The target was an ArsR family transcriptional regulator from Acidithiobacillus.

Target sequence: MQMLRNKDYDRILRCLHNGPKTTKEVADAIHVPCLRANHLMIDLAKQGRVYAHHCTTNATGSPVNVWALRGTHDQPNLRSALQALPREG

Starting minibinder sequence: SEIERLKRRARRAFRRYRRARRRGASDAELIRASIRFFLLAIQLILAMLDAGKPVSQKIAELVILYANSNVRPPESDIKEAYRALLGGDPDLDQ

This is the structural model for those sequences.
């Protein structure tokens, strides 16, 4: 389990070197189900290795995160990232 | 104020999530209930930023993380967001 998760983390990080990707793009690139990719992206974000660079919409109009590698000096723009998300009410 | 209105709405959303969890609701239901809380948390964070109030970058990133994810948040993460944005003990919320 732990060795498979570490292998998937490495694949994701390599995949993101080419630029930001949605969770679905990551899932397709490393050949895992999208639900597993969701969990892996959250793990990596909590480790400080990736972040939600911005939000976009998928084919059904639902918002999705676009993930990027966190660099040494990168700071997410909180207001911009938050404003891209859907609002209730 | 808008901030206080959003806090009340977020507390209600948290209580709905907590009731669903205590009922043993499915992961899908718990995910939907938690997303409702996190979307209100986003609105609250934006209102706080507009008012010049401090907002932890860690907490804002955590909220963004779960608002767009189809992932059930660990209890510690949703409670951490509650404490940071609403104050008090989420286990004592009435």
């Amino acid at each position: 389990m732990q060795m498979l998760r570490n292998k998937d983390y490495d694949r994701i990080l390599r995949c993101l070197h080419n630029g930001p990707k949605t969770t679905k793009e990551v899932a397709d690139a490393i050949h895992v189900p999208c639900l597993r990719a969701n969990h892996l992206m959250i793990d990596l974000a909590k480790q400080g290795r990736v972040y939600a660079h911005h939000c976009t919409t998928n084919a059904t109009g639902s918002p999705v995160n676009v993930w990027a590698l966190r660099g040494t000096h990168d700071q997410p723009n909180l207001r911009s990232a938050l404003q891209a998300l859907p609002r209730e009410g | 104020s808008e901030i206080e209105r959003l806090k009340r709405r977020a507390r209600r959303a948290f209580r709905r999530y907590r009731r669903a969890r205590r009922r043993g609701a499915s992961d899908a239901e718990l995910i939907r209930a938690s997303i409702r809380f996190f979307l209100l948390a986003i609105q609250l964070i934006l209102a706080m930023l507009d008012a010049g109030k401090p907002v932890s970058q860690k907490i804002a990133e955590l909220v963004i993380l779960y608002a767009n994810s189809n992932v059930r948040p660990p209890e510690s993460d949703i409670k951490e967001a509650y404490r940071a944005l609403l104050g008090g003990d989420p286990d004592l919320d009435q």

All structures and changes in binding described here were predicted by computation, not observed in experiments.

## Variant 1: R9K and E61D

Together, R9K and E61D were predicted to be deleterious. In the template, initially the starting design, R9 in helix 1 grazed target E88 and G89, while E61 in helix 3 formed a salt bridge with target R70 and lay against P76. The shorter aspartate may have reached R70 less easily, but the complex could not be modelled reliably, and the replacements were not separated.

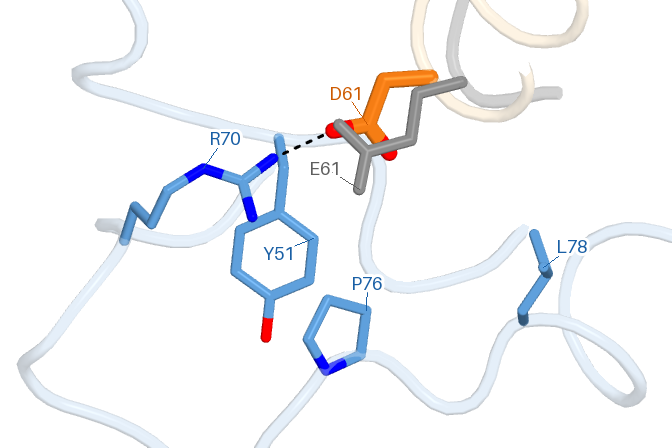
E61D near target Y51, R70, P76 and L78, with the old side chain gray, the new one orange and target residues blue. Here and below, any dashes link polar atoms that lie close in one sampled model; the text goes by what most predictions agree on, which may be fewer bonds.

## Variant 2: P74D

The loop replacement P74D was predicted to be deleterious. The proline had made only marginal contact with target K46. Although aspartate could in principle pair with that lysine, no dependable binding mode emerged, and the contacts did not explain why.

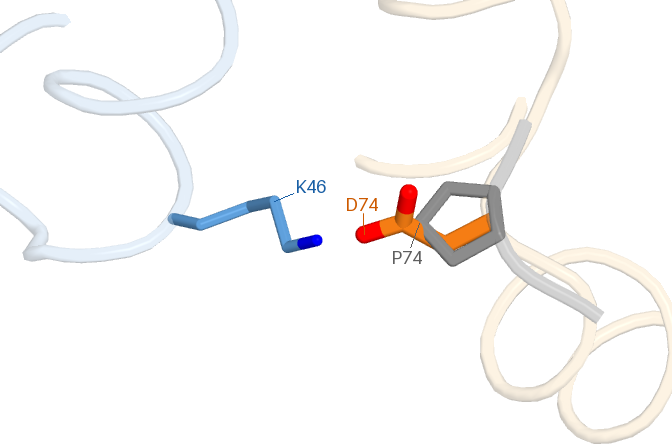
P74D beside target K46.

## Variant 3: N68D

For N68D, the prediction was deleterious. The asparagine, in helix 3, had rested on target P63 and N65 and hydrogen-bonded to the latter. The variant's placement was uncertain, perhaps because aspartate lacks the amide's hydrogen-bond donor and brought charge into a packed site.

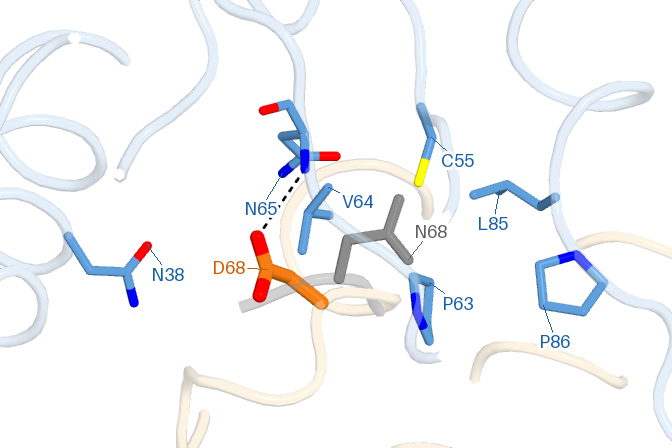
N68D near target P63, V64 and N65.

## Variant 4: I45R and L46F

Combining I45R with L46F was predicted to be deleterious. Both original helix 2 residues had packed against target L82, and no convincing complex was obtained without them. Either a charge or a bulky ring could have disturbed this aliphatic patch.

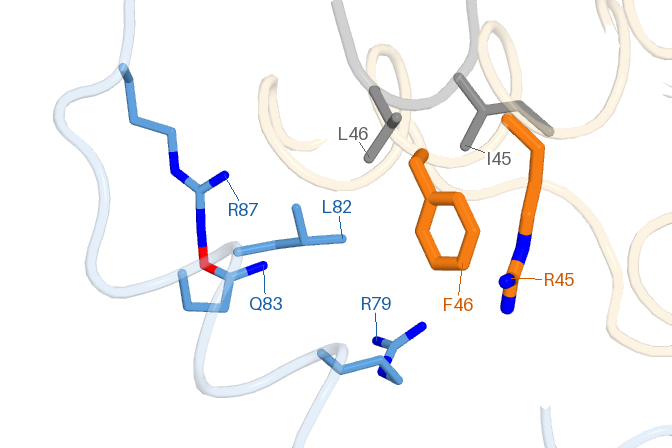
I45R and L46F near target R79, L82 and Q83.

## Variant 5: I42G and L65I

I42G with L65I was predicted to be beneficial. In helix 2, glycine gave up most of the isoleucine's contact with target L82 and L85, while I65 in helix 3 kept the leucine's partners, target I42, A45 and W67. Elsewhere, binder L46 gained contact with target R79, A67 met target L85, and S69 hydrogen-bonded to target N65. Removing bulk may have let the helices settle more closely, although neither replacement could be credited alone. This variant became the template.

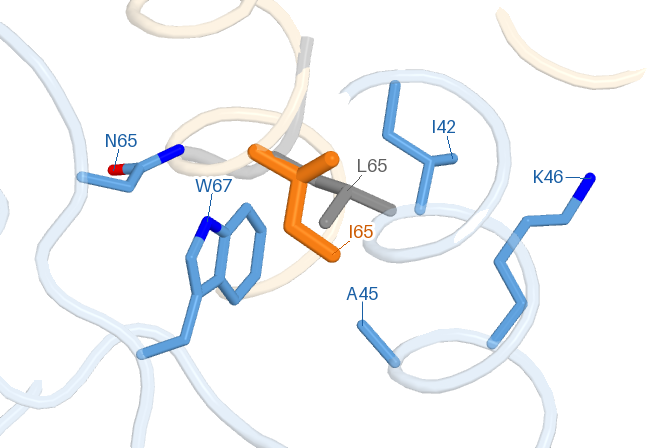
L65I against target I42, A45 and W67.

## Variant 6: Q57N and I64T

The helix 3 pair Q57N and I64T was predicted to be deleterious. N57 still lay against target L78, but T64 only brushed target A81 and L82, where isoleucine had packed. Binder I65 also lost target A45, although L39 gained target L85. The smaller, more polar threonine probably covered the hydrophobic surface less well.

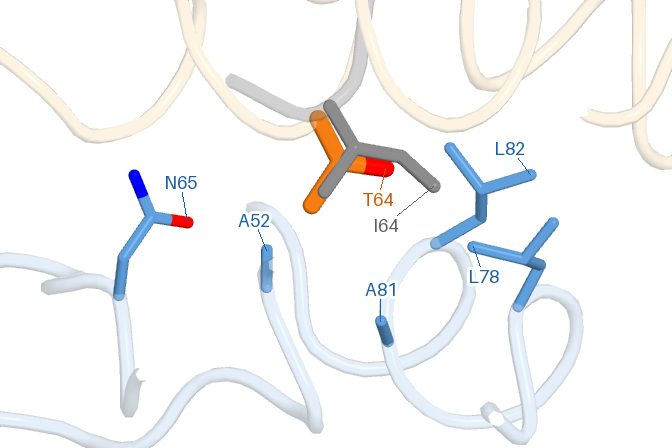
I64T near target A52, N65, A81 and L82.

## Variant 7: L49Q and A60F

A strongly deleterious effect was predicted for L49Q with A60F. In helix 2, Q49 traded slight contact with target R79 and L82 for a hydrogen bond to R79. In helix 3, F60 extended the alanine's contact with target L78 to R79 and L82. These gains did not explain the outcome, though the ring may have crowded a space suited to a methyl group.

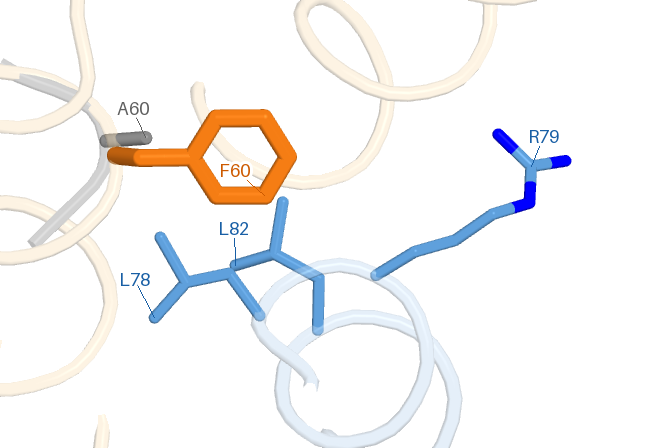
A60F against target L78, R79 and L82.

## Variant 8: L40F and S69H

L40F and S69H were jointly predicted to be strongly deleterious. L40 in helix 2 had lain against target E88. S69 in helix 3 had touched target I42 and made hydrogen bonds with N65 and, through backbone, N38. The variant had no reliable pose, possibly because a ring could not fit at one or both sites.

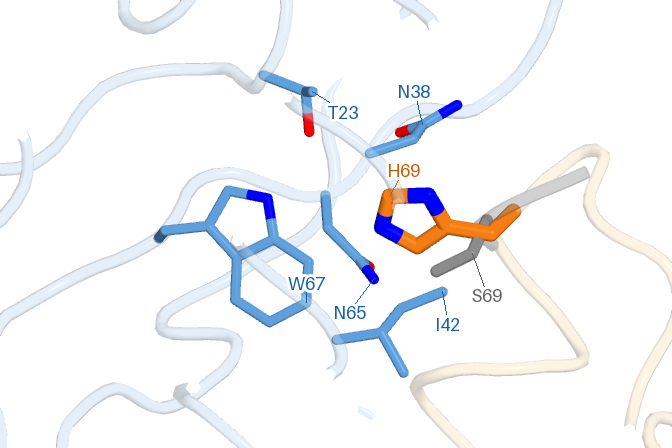
S69H near target N38, I42, N65 and W67.

## Variant 9: L49A and D77E

Introducing L49A and D77E was predicted to be deleterious. E77 in helix 4 preserved the salt bridge to target K46, while A49 lost the leucine's light touch on target L82. Binder Y66 gained a hydrogen bond to K46 and E61 met target L78, but A60 left L78 and S69 lost its bond to target N65. Small shifts along helix 3 may therefore have outweighed the retained charge pair.

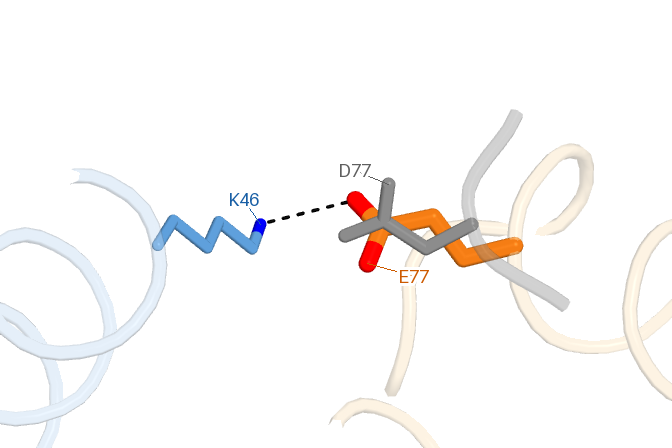
D77E beside target K46.

## Variant 10: V71I

V71I was predicted to be neutral. The loop valine had contacted target N38, H39 and I42, whereas isoleucine kept only H39 and I42. The extra methylene was apparently tolerated without advantage, and the template was retained.

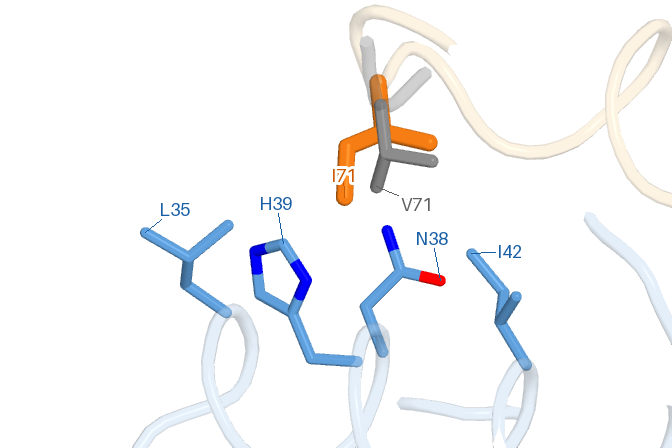
V71I near target L35, N38, H39 and I42.

## Variant 11: Y66D

The prediction for Y66D was strongly deleterious. The tyrosine in helix 3 had packed against target I42, and the variant could not be placed with confidence. A short, charged side chain was presumably a poor substitute for an aromatic ring on this hydrophobic residue.

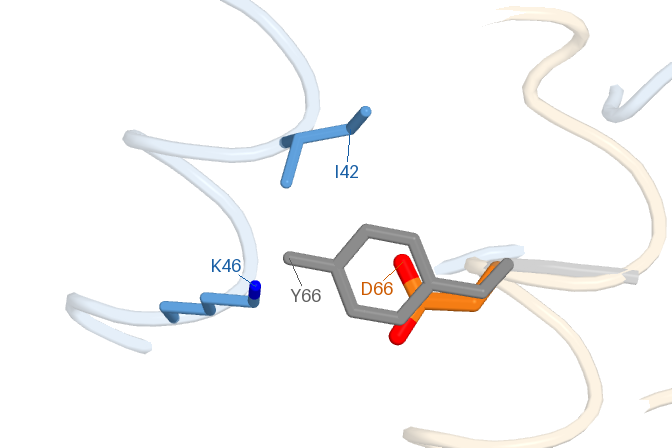
Y66D near target I42 and K46.

## Variant 12: L39R

L39R, in helix 2, was predicted to be beneficial. Arginine kept the leucine's contacts with target P86 and E88 and added a salt bridge to E88, although binder S69 lost its backbone hydrogen bond with target N38. A long aliphatic stem ending in a positive charge seemed to suit this acidic end of the target. The variant became the new template.

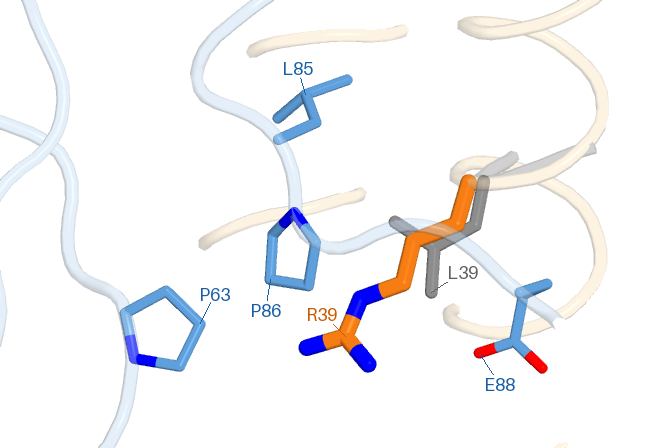
L39R near target L85, P86 and E88.

## Variant 13: R36E and I45L

In combination, R36E and I45L were predicted to be neutral. The charge reversal in helix 2 replaced a salt bridge to target E88 with a close like-charge pairing, and binder R9 lost its hydrogen bond to the target G89 backbone. Meanwhile, L45 stayed against target L82, and binder L49 gained packing and a backbone hydrogen bond with target R79. These changes may have cancelled, and neither replacement was kept.

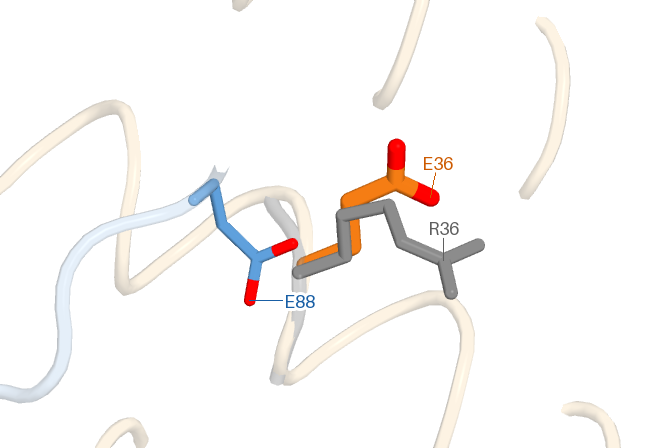
R36E beside target E88.

## Variant 14: V71P

V71P was predicted to be deleterious. Proline retained the valine's contacts with target N38, H39 and I42, and only the distant contact between binder Q57 and target P76 disappeared. Local packing offered no explanation, but proline may have constrained the loop unfavorably.

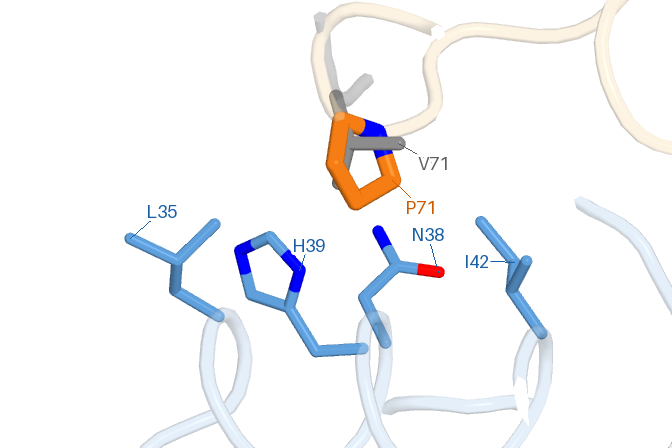
V71P near target L35, N38, H39 and I42.

## Variant 15: I64R and Y66D

Pairing I64R with Y66D was predicted to be strongly deleterious. Charged residues replaced those that had covered target A81 and L82 (binder I64) and target I42 (binder Y66), leaving no trustworthy pose. Because Y66D alone had fared similarly, the arginine's own effect remained unknown.

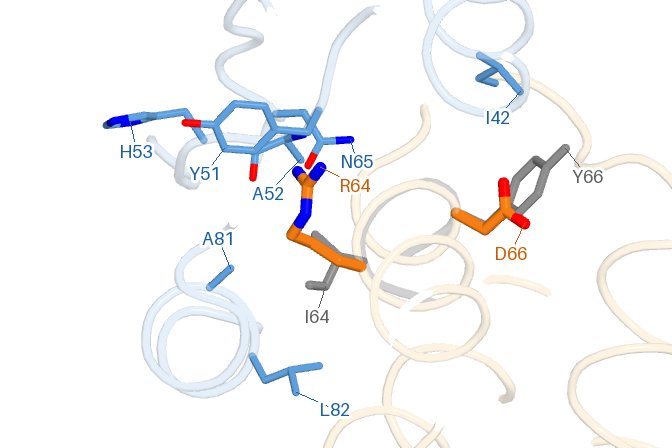
I64R and Y66D laid onto the template's pose, near target I42, A81 and L82.

## Variant 16: V71I and P74D

Made together, V71I and P74D were predicted to be beneficial. I71 kept the valine's contacts with target N38, H39 and I42 and also reached L35. Where proline had made no stable contact, D74 formed a salt bridge with target K46, against which binder D77 now packed as well. Singly, on earlier templates, V71I had been predicted to be neutral and P74D deleterious, so the gain may have depended on the pairing or on the intervening replacements. Both were carried into the template.

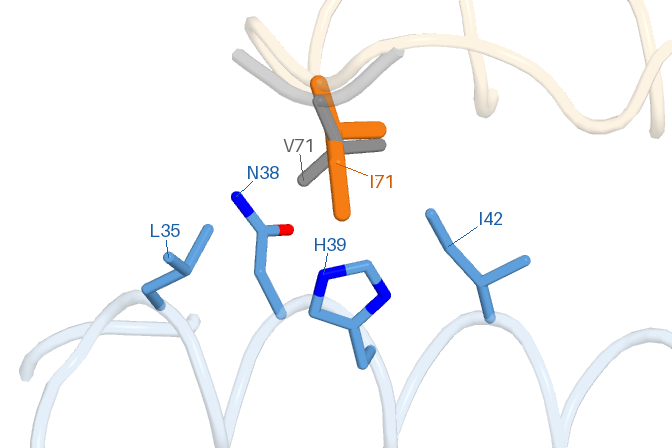
V71I against target L35, N38, H39 and I42.

## Variant 17: I71N

I71N was predicted to be deleterious. Asparagine stayed against target N38 and I42, but lost L35 and exchanged packing on H39 for a hydrogen bond. Binder I65 regained target A45. The polar contact apparently did not make up for the loss of a branched hydrophobic side chain.

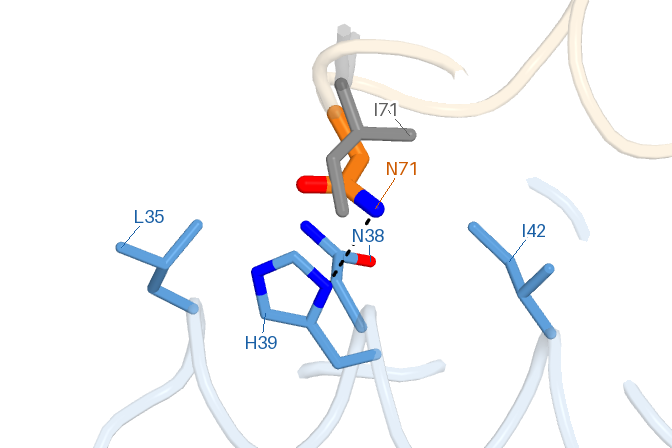
I71N near target L35, N38, H39 and I42.

## Variant 18: G42V and Y66S

G42V with Y66S was predicted to be strongly deleterious. Valine restored packing against target L82 and L85, but serine lost the tyrosine's contact with target I42. Binder R9, R39 and L46 also lost contacts with the target E88 backbone, P86 and R79, respectively. Removal of the ring, as in Y66D, and renewed bulk at binder position 42 were both plausible causes.

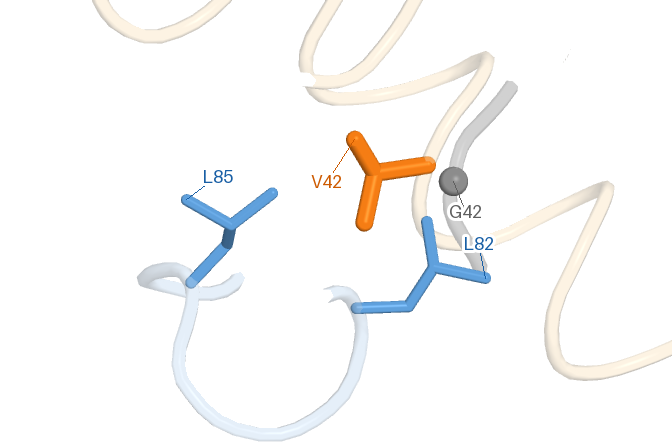
G42V against target L82 and L85.

## The final design

The best design was variant 16, which carried L39R, I42G, L65I, V71I and P74D. It had a confidently modelled interface and was predicted to be a large improvement over the starting design.

Final sequence: SEIERLKRRARRAFRRYRRARRRGASDAELIRASIRFFRLAGQLILAMLDAGKPVSQKIAELVIIYANSNIRPDESDIKEAYRALLGGDPDLDQ

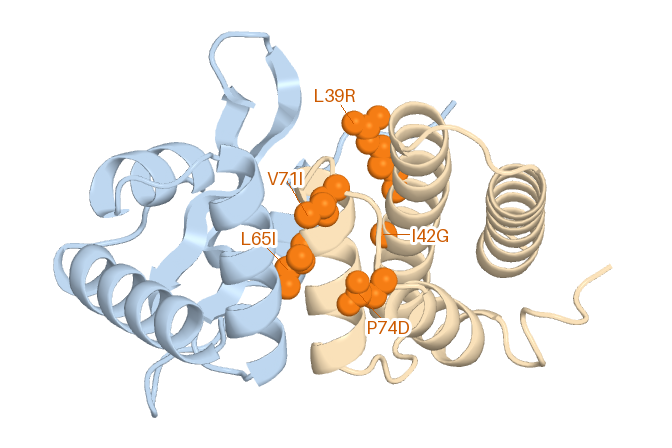
The final complex, with the target pale blue, the binder pale orange and side chains that differ from the start shown as orange spheres.

The predictions favored hydrophobic coverage of two target surfaces. Binder I45, L46, A60, I64 and A67 covered the patch formed by target L78, A81, L82 and L85, with glycine at position 42 alongside. Binder I65, Y66 and I71 gathered around target I42, where the tyrosine and a branched aliphatic residue at 71 appeared preferable to the alternatives tried. Between these surfaces, the uncharged polar N68 and S69 hydrogen-bonded to target N65.

Around the edges, the favored design offered complementary charges: R36 and R39 for target E88, D50 for R79, E61 for R70, and D74 and D77 for K46. Of these, R39 had the clearest support, whereas R36 appeared replaceable and D74 depended on context. The predictions argued against aspartate at binder positions 66 and 68, and against proline or asparagine at 71. Less certainly, because the replacements came in pairs, they also disfavored polar or charged residues at 45 and 64 and bulky rings at 40, 46, 60 and 69.